Side-chain replacements in a minibinder against a DUF3244 domain protein

The binder covers a patch of beta strands and adjoining loops on a DUF3244 domain-containing protein from Bacteroidaceae. This surface mixes tyrosines and acidic side chains with an isoleucine and a pair of leucines.

Target sequence: MKKVFLSIVLIFSMALTVKAEREGVFMRYYKYSDTETNNEVNRSLICIPVYVFYNSETRTVDIISEDESLNGEVYLYNFTGDIEGYSSSINTSFNILLDGCHIIRIEGDGWYAEGEIEV

Starting binder, 63 residues: NESEKRAKKRLRNYIRKLLKQLESQGYHEIAEFFEKELKKAKTVDDLQQLQQTIIIVLIILSQ

In silico complex, binder last:
């Protein structure tokens, strides 16, 4: 009976360890506007429930939306500025094969976001 | 859509750069194989898988 509890604790610990290997990617979020003052003056925090994670062990980038109705496109650029990935859906994943700085760009409806990943 | 079409074009252009790199390193038969695969590729997924494969080959050959 104690071995079963030990196994369960070990499984949970391994799951937590795997989750700890994912890092949140810092993303800057921007809002488009058709007025001259929109992009900068009223600095309302854009609440867009889209998050980017990078796992350096698997070299995997995950883009996750908590709003299933949110539409957008995702671009992955490598350090030479060449496109290495594209998705027509926000919920997607990319493998990064080359070293160097990569850029994740997300294009939504009326907004966009950018983040950098040092590989 | 138009964004996806542009992404495919950019992916094809980058793949052609990778194939030129293979050719410059003397791997003409490998580059010819991948050129044929590039002509067959139709979707973004096809192009991304091919790109990843070519990059892996370049890494292995650079050993």
């Amino acid at each position: 009976m104690k071995k079963v509890f030990l196994s369960i604790v070990l499984i949970f610990s391994m799951a937590l360890t795997v989750k700890a290997e994912r890092e949140g990617v810092f993303m800057r979020y921007y809002k488009y506007s058709d007025t001259e003052t929109n992009n900068e003056v009223n600095r309302s925090l854009i609440c867009i429930p889209v998050y980017v994670f990078y796992n350096s062990e698997t070299r995997t980038v995950d883009i996750i939306s908590e709003d299933e109705s949110l539409n957008g496109e995702v671009y992955l650029y490598n350090f030479t500025g060449d496109i290495e990935g594209y998705s027509s859906s926000i919920n997607t994943s990319f493998n990064i094969l080359l070293d160097g700085c990569h850029i994740i760009r997300i294009e939504g409806d009326g907004w966009y976001a950018e983040g950098e990943i040092e590989v | 859509n138009e964004s996806e079409k542009r992404a495919k074009k950019r992916l094809r252009n980058y793949i052609r750069k990778l194939l030129k790199q293979l050719e410059s390193q003397g791997y003409h038969e490998i580059a010819e194989f991948f050129e044929k695969e590039l002509k067959k590729a139709k979707t973004v997924d096809d192009l991304q898988q091919l790109q990843q494969t070519i990059i892996i080959v370049l890494i292995i050959l650079s050993q």

Helix 1 of the binder runs across target residues Glu73, Tyr86, Tyr77 and Ile83 to the loop holding Asn78 and Asp82. Helix 3 meets the target strand from Glu84 to Tyr86 and the loop residues Leu97 and Leu98. All structures and binding effects here are computed, not measured at the bench. Each variant is made from the best design so far, called the working design.

Variant 1. Leu11Val/Gln48Tyr changes both contacting helices. Binder Leu11 rests on target Ile83, while binder Gln48 lies against target Gly85 and hydrogen-bonds to the backbone of Tyr86. Of the starting design and this variant, the starting design is by far the better predicted binder. The variant has no reliable placement on the target, and either replacement could be responsible.

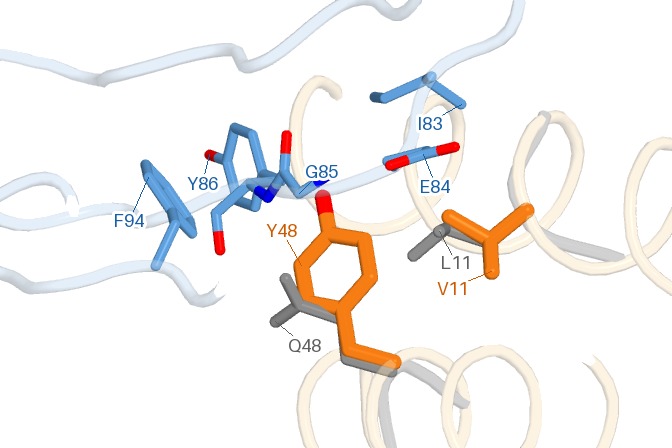
Leu11Val/Gln48Tyr overlaid on the starting pose near target Ile83, Gly85 and Tyr86, with old side chains gray, new ones orange and target residues blue. These views use one predicted model apiece and draw its polar contacts as dashes; the text follows the consensus of the predictions, so the two can differ.

Variant 2. Gln48Leu/Gln51Lys replaces two binder glutamines that hydrogen-bond to the target backbone, at Tyr86 and Glu84 respectively. The predicted verdict is a large loss, and no convincing complex emerges. Leucine has no polar group and lysine can only donate hydrogen bonds, so losing the amides is a plausible cause, though the two effects cannot be separated.

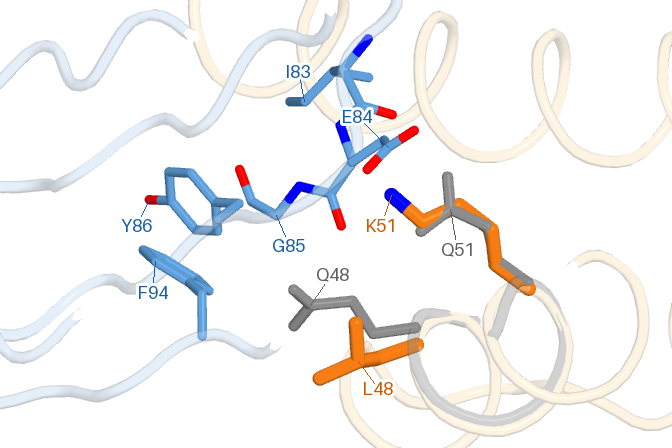
Gln48Leu/Gln51Lys overlaid on the starting pose beside target Ile83 through Tyr86.

Variant 3. Gln51Met alone replaces the binder glutamine that touches target Glu84 and bonds to its backbone. Incorporating it is predicted to reduce affinity sharply. The binder's position becomes uncertain. Methionine is about as long as glutamine, which suggests that the polar tip matters more than simply filling the space.

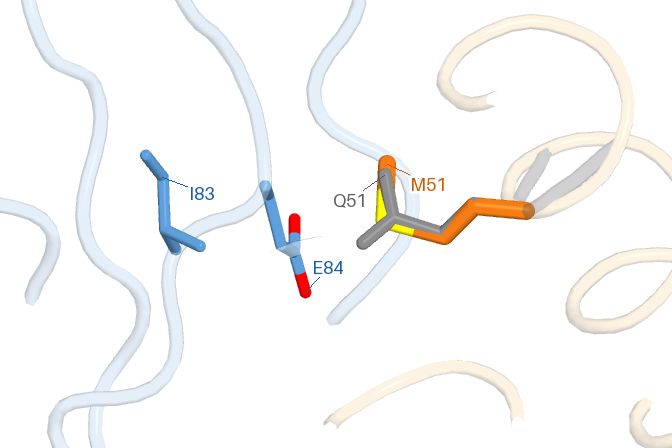
Gln51Met overlaid on the starting pose next to target Ile83 and Glu84.

Variant 4. Ser3Trp puts a large ring where a binder serine hydrogen-bonds to target Glu73. It is expected to lower affinity greatly. No dependable bound arrangement is found, perhaps because this end of helix 1 lies too close to the target strands to fit an indole.

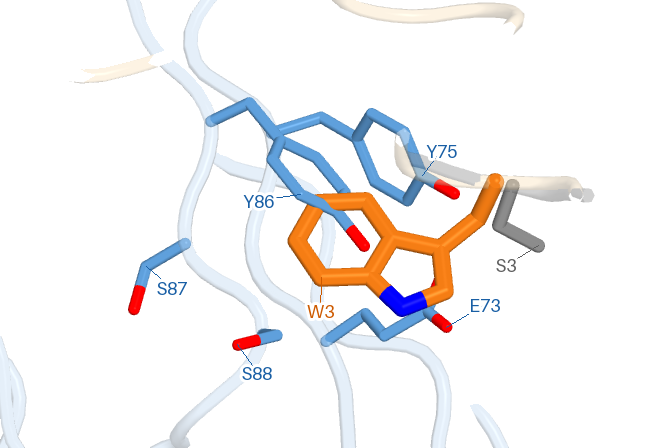
Ser3Trp overlaid on the starting pose near target Glu73, Tyr75 and Tyr86.

Variant 5. Gln48Tyr now comes by itself, replacing the binder side chain that meets target Gly85 and the Tyr86 backbone. The computed outcome is a large loss, with no trustworthy pose. A rigid ring probably cannot reach the backbone as the slender amide does. This replacement is enough to account for variant 1, so the effect of Leu11Val remains unknown.

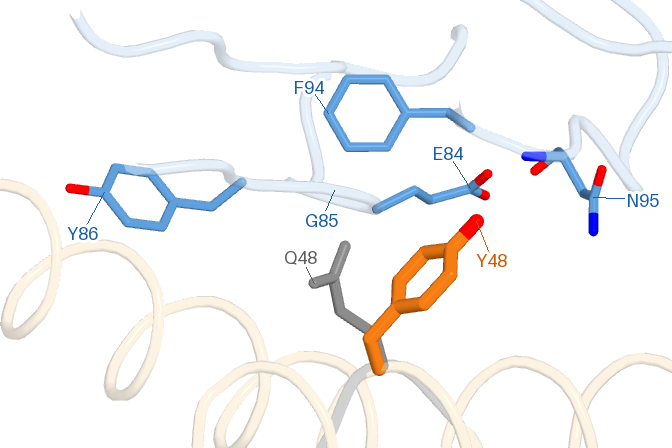
Gln48Tyr overlaid on the starting pose near target Gly85, Tyr86 and Phe94.

Variant 6. Arg10Glu reverses the charge of a binder residue that hydrogen-bonds to target Tyr77 and leans on Ile83. Carrying it, the binder forms a much stronger predicted interaction, and this becomes the working design. Glutamate keeps both contacts. Binder Arg6 gains a hydrogen bond to target Tyr75 and a salt bridge to target Glu107, binder Ser3 settles against target Glu73, and binder Gln51 loses its backbone bond to target Glu84. Glu10 sits one helical turn from Arg6, so exchanging repulsion for attraction may help position that arginine.

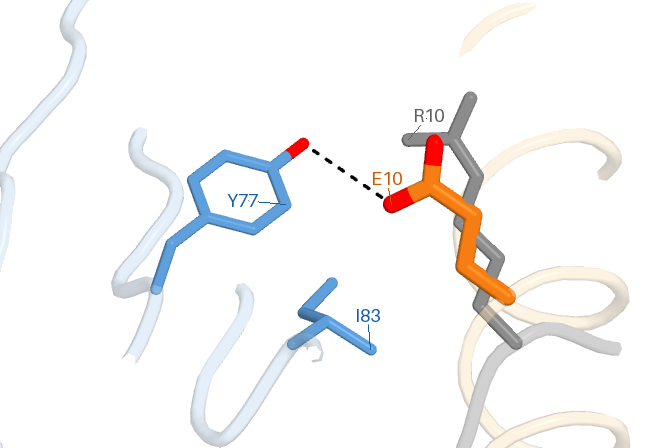
Arg10Glu with target Tyr77 and Ile83.

Variant 7. Tyr14Lys replaces a binder tyrosine that now hydrogen-bonds to target Asn78 and Glu84 and lies against Asp82 and Glu84. Between the working design and the variant, the prediction strongly favors the working design. The variant cannot be placed with confidence. Lysine complements the nearby acids in charge, but it probably cannot stand in for the ring's flat surface and hydroxyl.

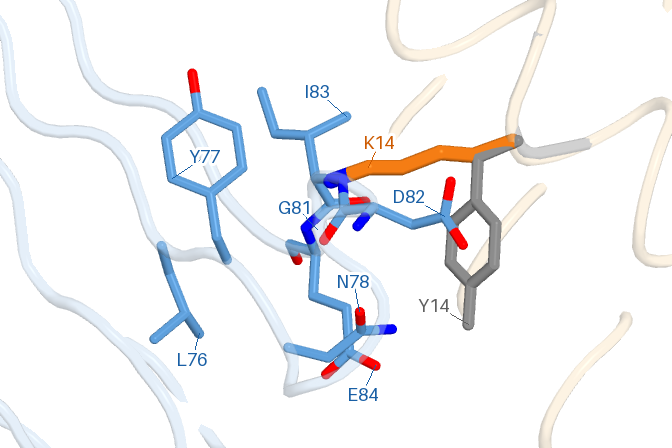
Tyr14Lys overlaid on the working design's pose near target Asn78, Asp82 and Glu84.

Variant 8. Glu4Tyr changes a binder glutamate that only grazes target Tyr86. The predicted verdict is a large loss, with no well-defined complex. So slight a contact does not explain a drop of this size.

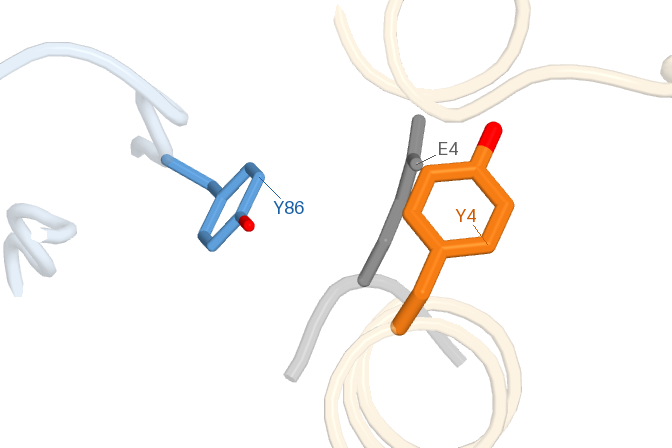
Glu4Tyr overlaid on the working design's pose beside target Tyr86.

Variant 9. Ser3Ala/Ile55Leu pairs two conservative replacements. Binder Ser3 touches target Glu73, and binder Ile55 sits against target Leu97 and Leu98. Incorporating both is predicted to boost affinity, and they join Arg10Glu in the working design. The new side chains keep the same partners. Alanine and leucine both favor helices more than the residues they replace, which may help, but neither can be credited separately.

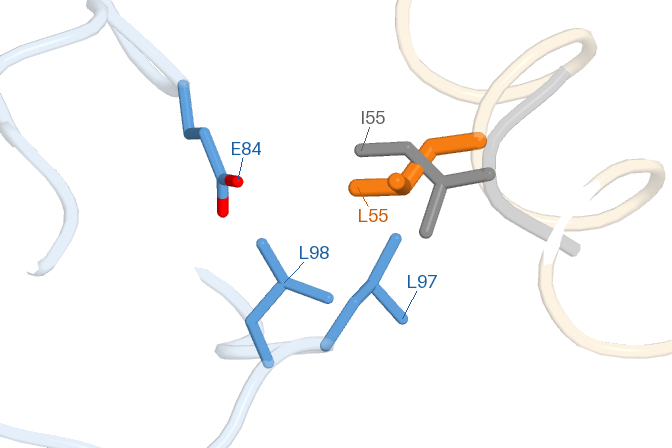
Ile55Leu with target Glu84, Leu97 and Leu98.

Variant 10. Leu55Gln puts an amide at the binder position facing target Leu97 and Leu98. It is expected to lower affinity substantially. The binder no longer has a clear docking position. Isoleucine and leucine are both accommodated here, so the likely requirement is a hydrophobic side chain to cover the two target leucines.

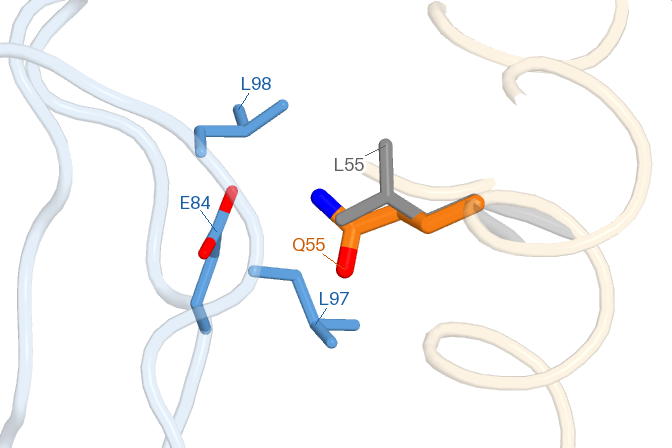
Leu55Gln overlaid on the working design's pose near target Glu84, Leu97 and Leu98.

Variant 11. Ala7Ser adds a hydroxyl to the binder methyl group that rests on target Tyr86. The modelled result is a large loss, and the bound geometry is unresolved. Burying a hydroxyl against the ring without a partner would be costly, and serine may also weaken the helix.

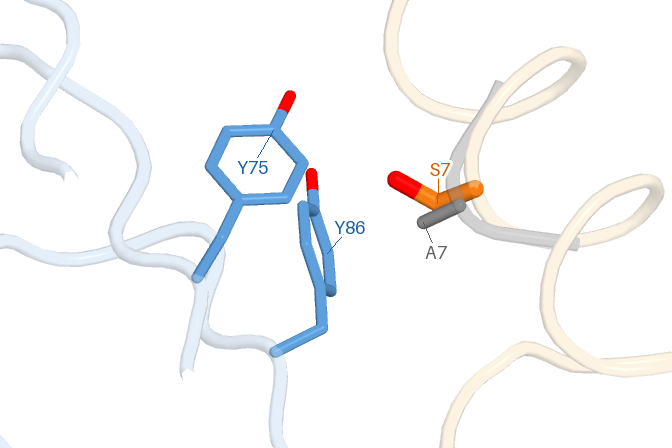
Ala7Ser overlaid on the working design's pose near target Tyr75 and Tyr86.

Variant 12. Leu11Phe enlarges a binder residue whose only target contact is Ile83. With it, the predicted interaction is stronger than the working design's, so it is carried forward. The ring spans target Ile83, Glu84, Gly85 and Tyr86, and binder Gln51 gains a hydrogen bond to the Ile83 backbone. In exchange, binder Tyr14 lets go of target Glu84, and binder Gln48 stops packing against target Tyr86 while keeping its backbone bond. Glycine has no side chain, so Gly85 probably leaves a shallow space that a flat ring fills well.

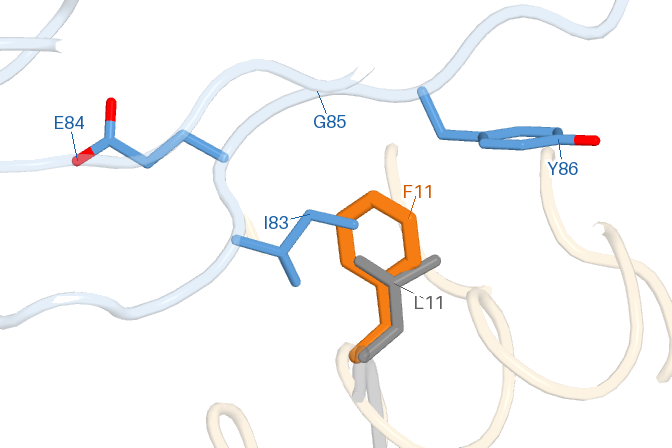
Leu11Phe with target Ile83, Glu84, Gly85 and Tyr86.

Variant 13. Tyr14Arg replaces the binder tyrosine that still hydrogen-bonds to target Asn78 and touches Asp82. Of the two designs, the working design is the better predicted binder. Arginine forms salt bridges with target Asp82 and Glu84 and bonds to the Ile83 backbone, but the Asn78 bond is gone and binder Leu55 loses target Leu98. Surface salt bridges compete with water, and these apparently do not repay what is lost.

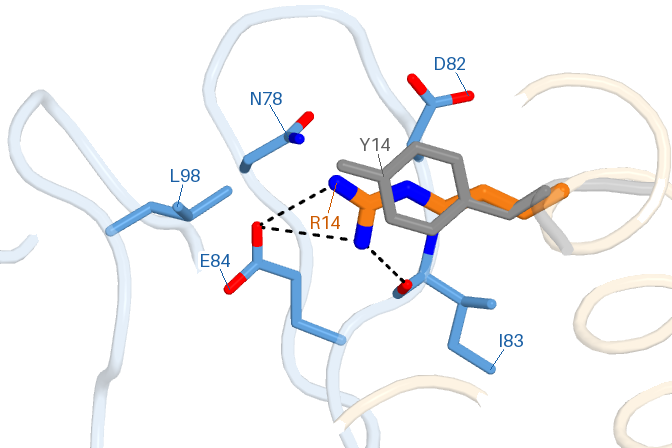
Tyr14Arg with target Asn78, Asp82, Ile83, Glu84 and Leu98.

Variant 14. Lys5Glu reverses a charge on binder helix 1, at a position with no lasting target contact. The computed verdict is neutral, and the working design stays as it is. Glutamate finds no steady partner either, which is probably why the charge matters little.

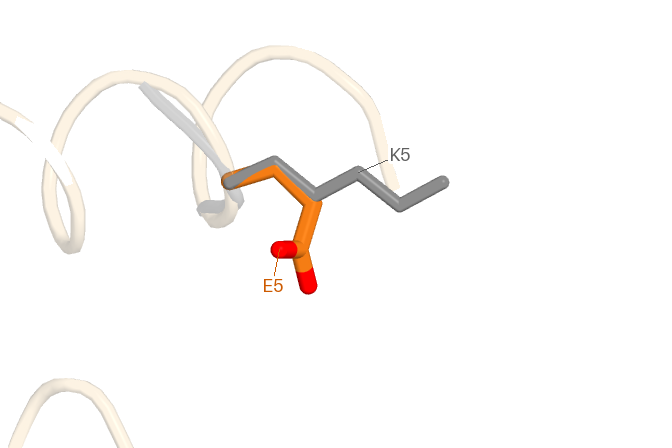
Lys5Glu, with no target residue near enough to draw.

Variant 15. Ala3Met lengthens the binder side chain beside target Glu73. Incorporating it is predicted to reduce affinity. Methionine still touches Glu73 and binder Glu10 adds packing against target Tyr77, but binder Leu55 loses target Leu98. Together with Ser3Trp, this suggests that bulk at position 3 disturbs how the binder sits.

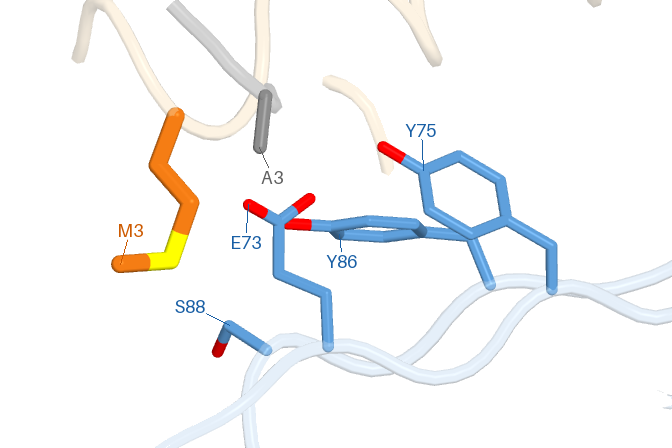
Ala3Met with target Glu73, Tyr75, Tyr86 and Ser88.

Variant 16. Asp46Glu/Ser62Asn changes two residues on binder helix 3, neither in regular contact with the target. The pair is expected to leave affinity about the same and is not kept. Both new side chains stay out of the interface. Binder Glu10 and Gln48 pick up contacts with target Tyr77 and Gly85 respectively, with no evident benefit.

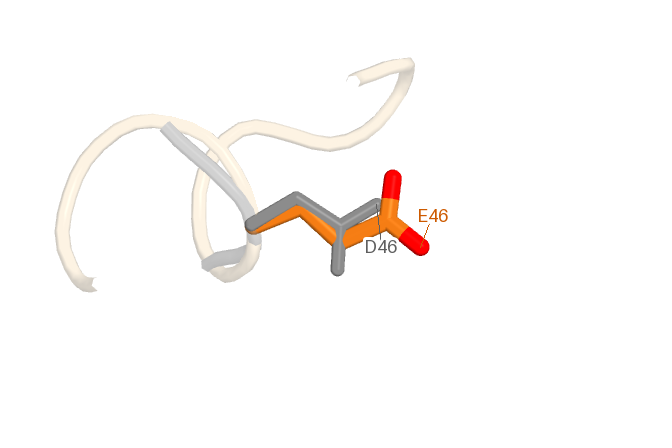
Asp46Glu, with no target residue within drawing distance.

Variant 17. Lys9Arg/Asp45Glu preserves the charges at two binder positions that lack a stable target partner. The predicted outcome is essentially no change, so the working design stands. Neither new residue engages the target. Binder Arg6 comes near the like-charged target Arg105, and binder Glu10 presses on target Tyr77, shifts that may be minor or may cancel.

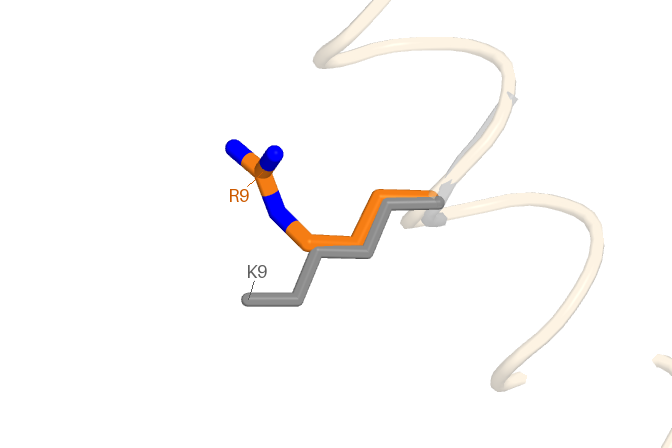
Lys9Arg, with no target residue close enough to show.

Variant 18. Gln51Trp replaces the binder amide now bonded to the backbone of target Ile83. Carrying it, the binder forms a far weaker predicted interaction than the working design. Tryptophan reaches target Glu84 and Leu97 but gives up the backbone bond. Target Tyr86 also loses its packing with binder Phe11 and its backbone bond to binder Gln48, so the indole likely displaces its neighbors from the strand.

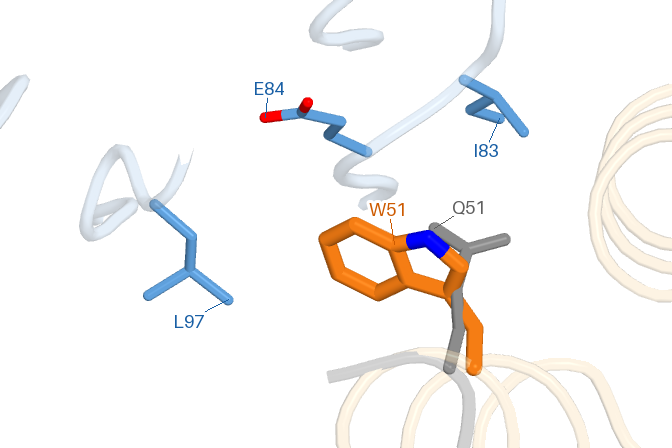
Gln51Trp with target Ile83, Glu84 and Leu97.

The best design overall is variant 12, which carries Ser3Ala/Arg10Glu/Leu11Phe/Ile55Leu and is predicted to bind far better than the start, in a confidently modelled pose.

Final sequence: NEAEKRAKKEFRNYIRKLLKQLESQGYHEIAEFFEKELKKAKTVDDLQQLQQTILIVLIILSQ

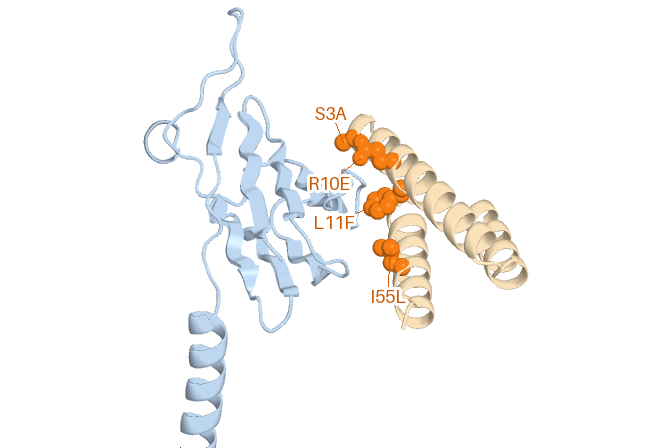
The whole final complex, with the target pale blue, the binder pale orange and the side chains of Ser3Ala/Arg10Glu/Leu11Phe/Ile55Leu as orange spheres.

Against this target, the predictions favor nonpolar binder side chains of well-matched size: alanine at 7 against target Tyr86, phenylalanine at 11 over target Ile83 to Tyr86, and leucine or a similar residue at 55 against target Leu97 and Leu98. Position 3 does best when small. Among polar binder residues, they favor glutamate over arginine at 10 beside target Tyr77, tyrosine at 14 reaching target Asn78, and glutamines at 48 and 51 bonding to the target backbone. Binder Lys17, Val44 and Gln52 also meet target Asp82, Tyr86 and Leu97 respectively, but alternatives there are untested.

The predictions argue against bulk at binder position 3, tyrosine at 4, polar groups at 7 or 55, and replacing the glutamine at 48 or 51. They also disfavor trading binder Tyr14 for a positive charge, despite the acids around it. The replacements tried away from the interface, at binder positions 5, 9, 45, 46 and 62, leave predicted binding about where it is.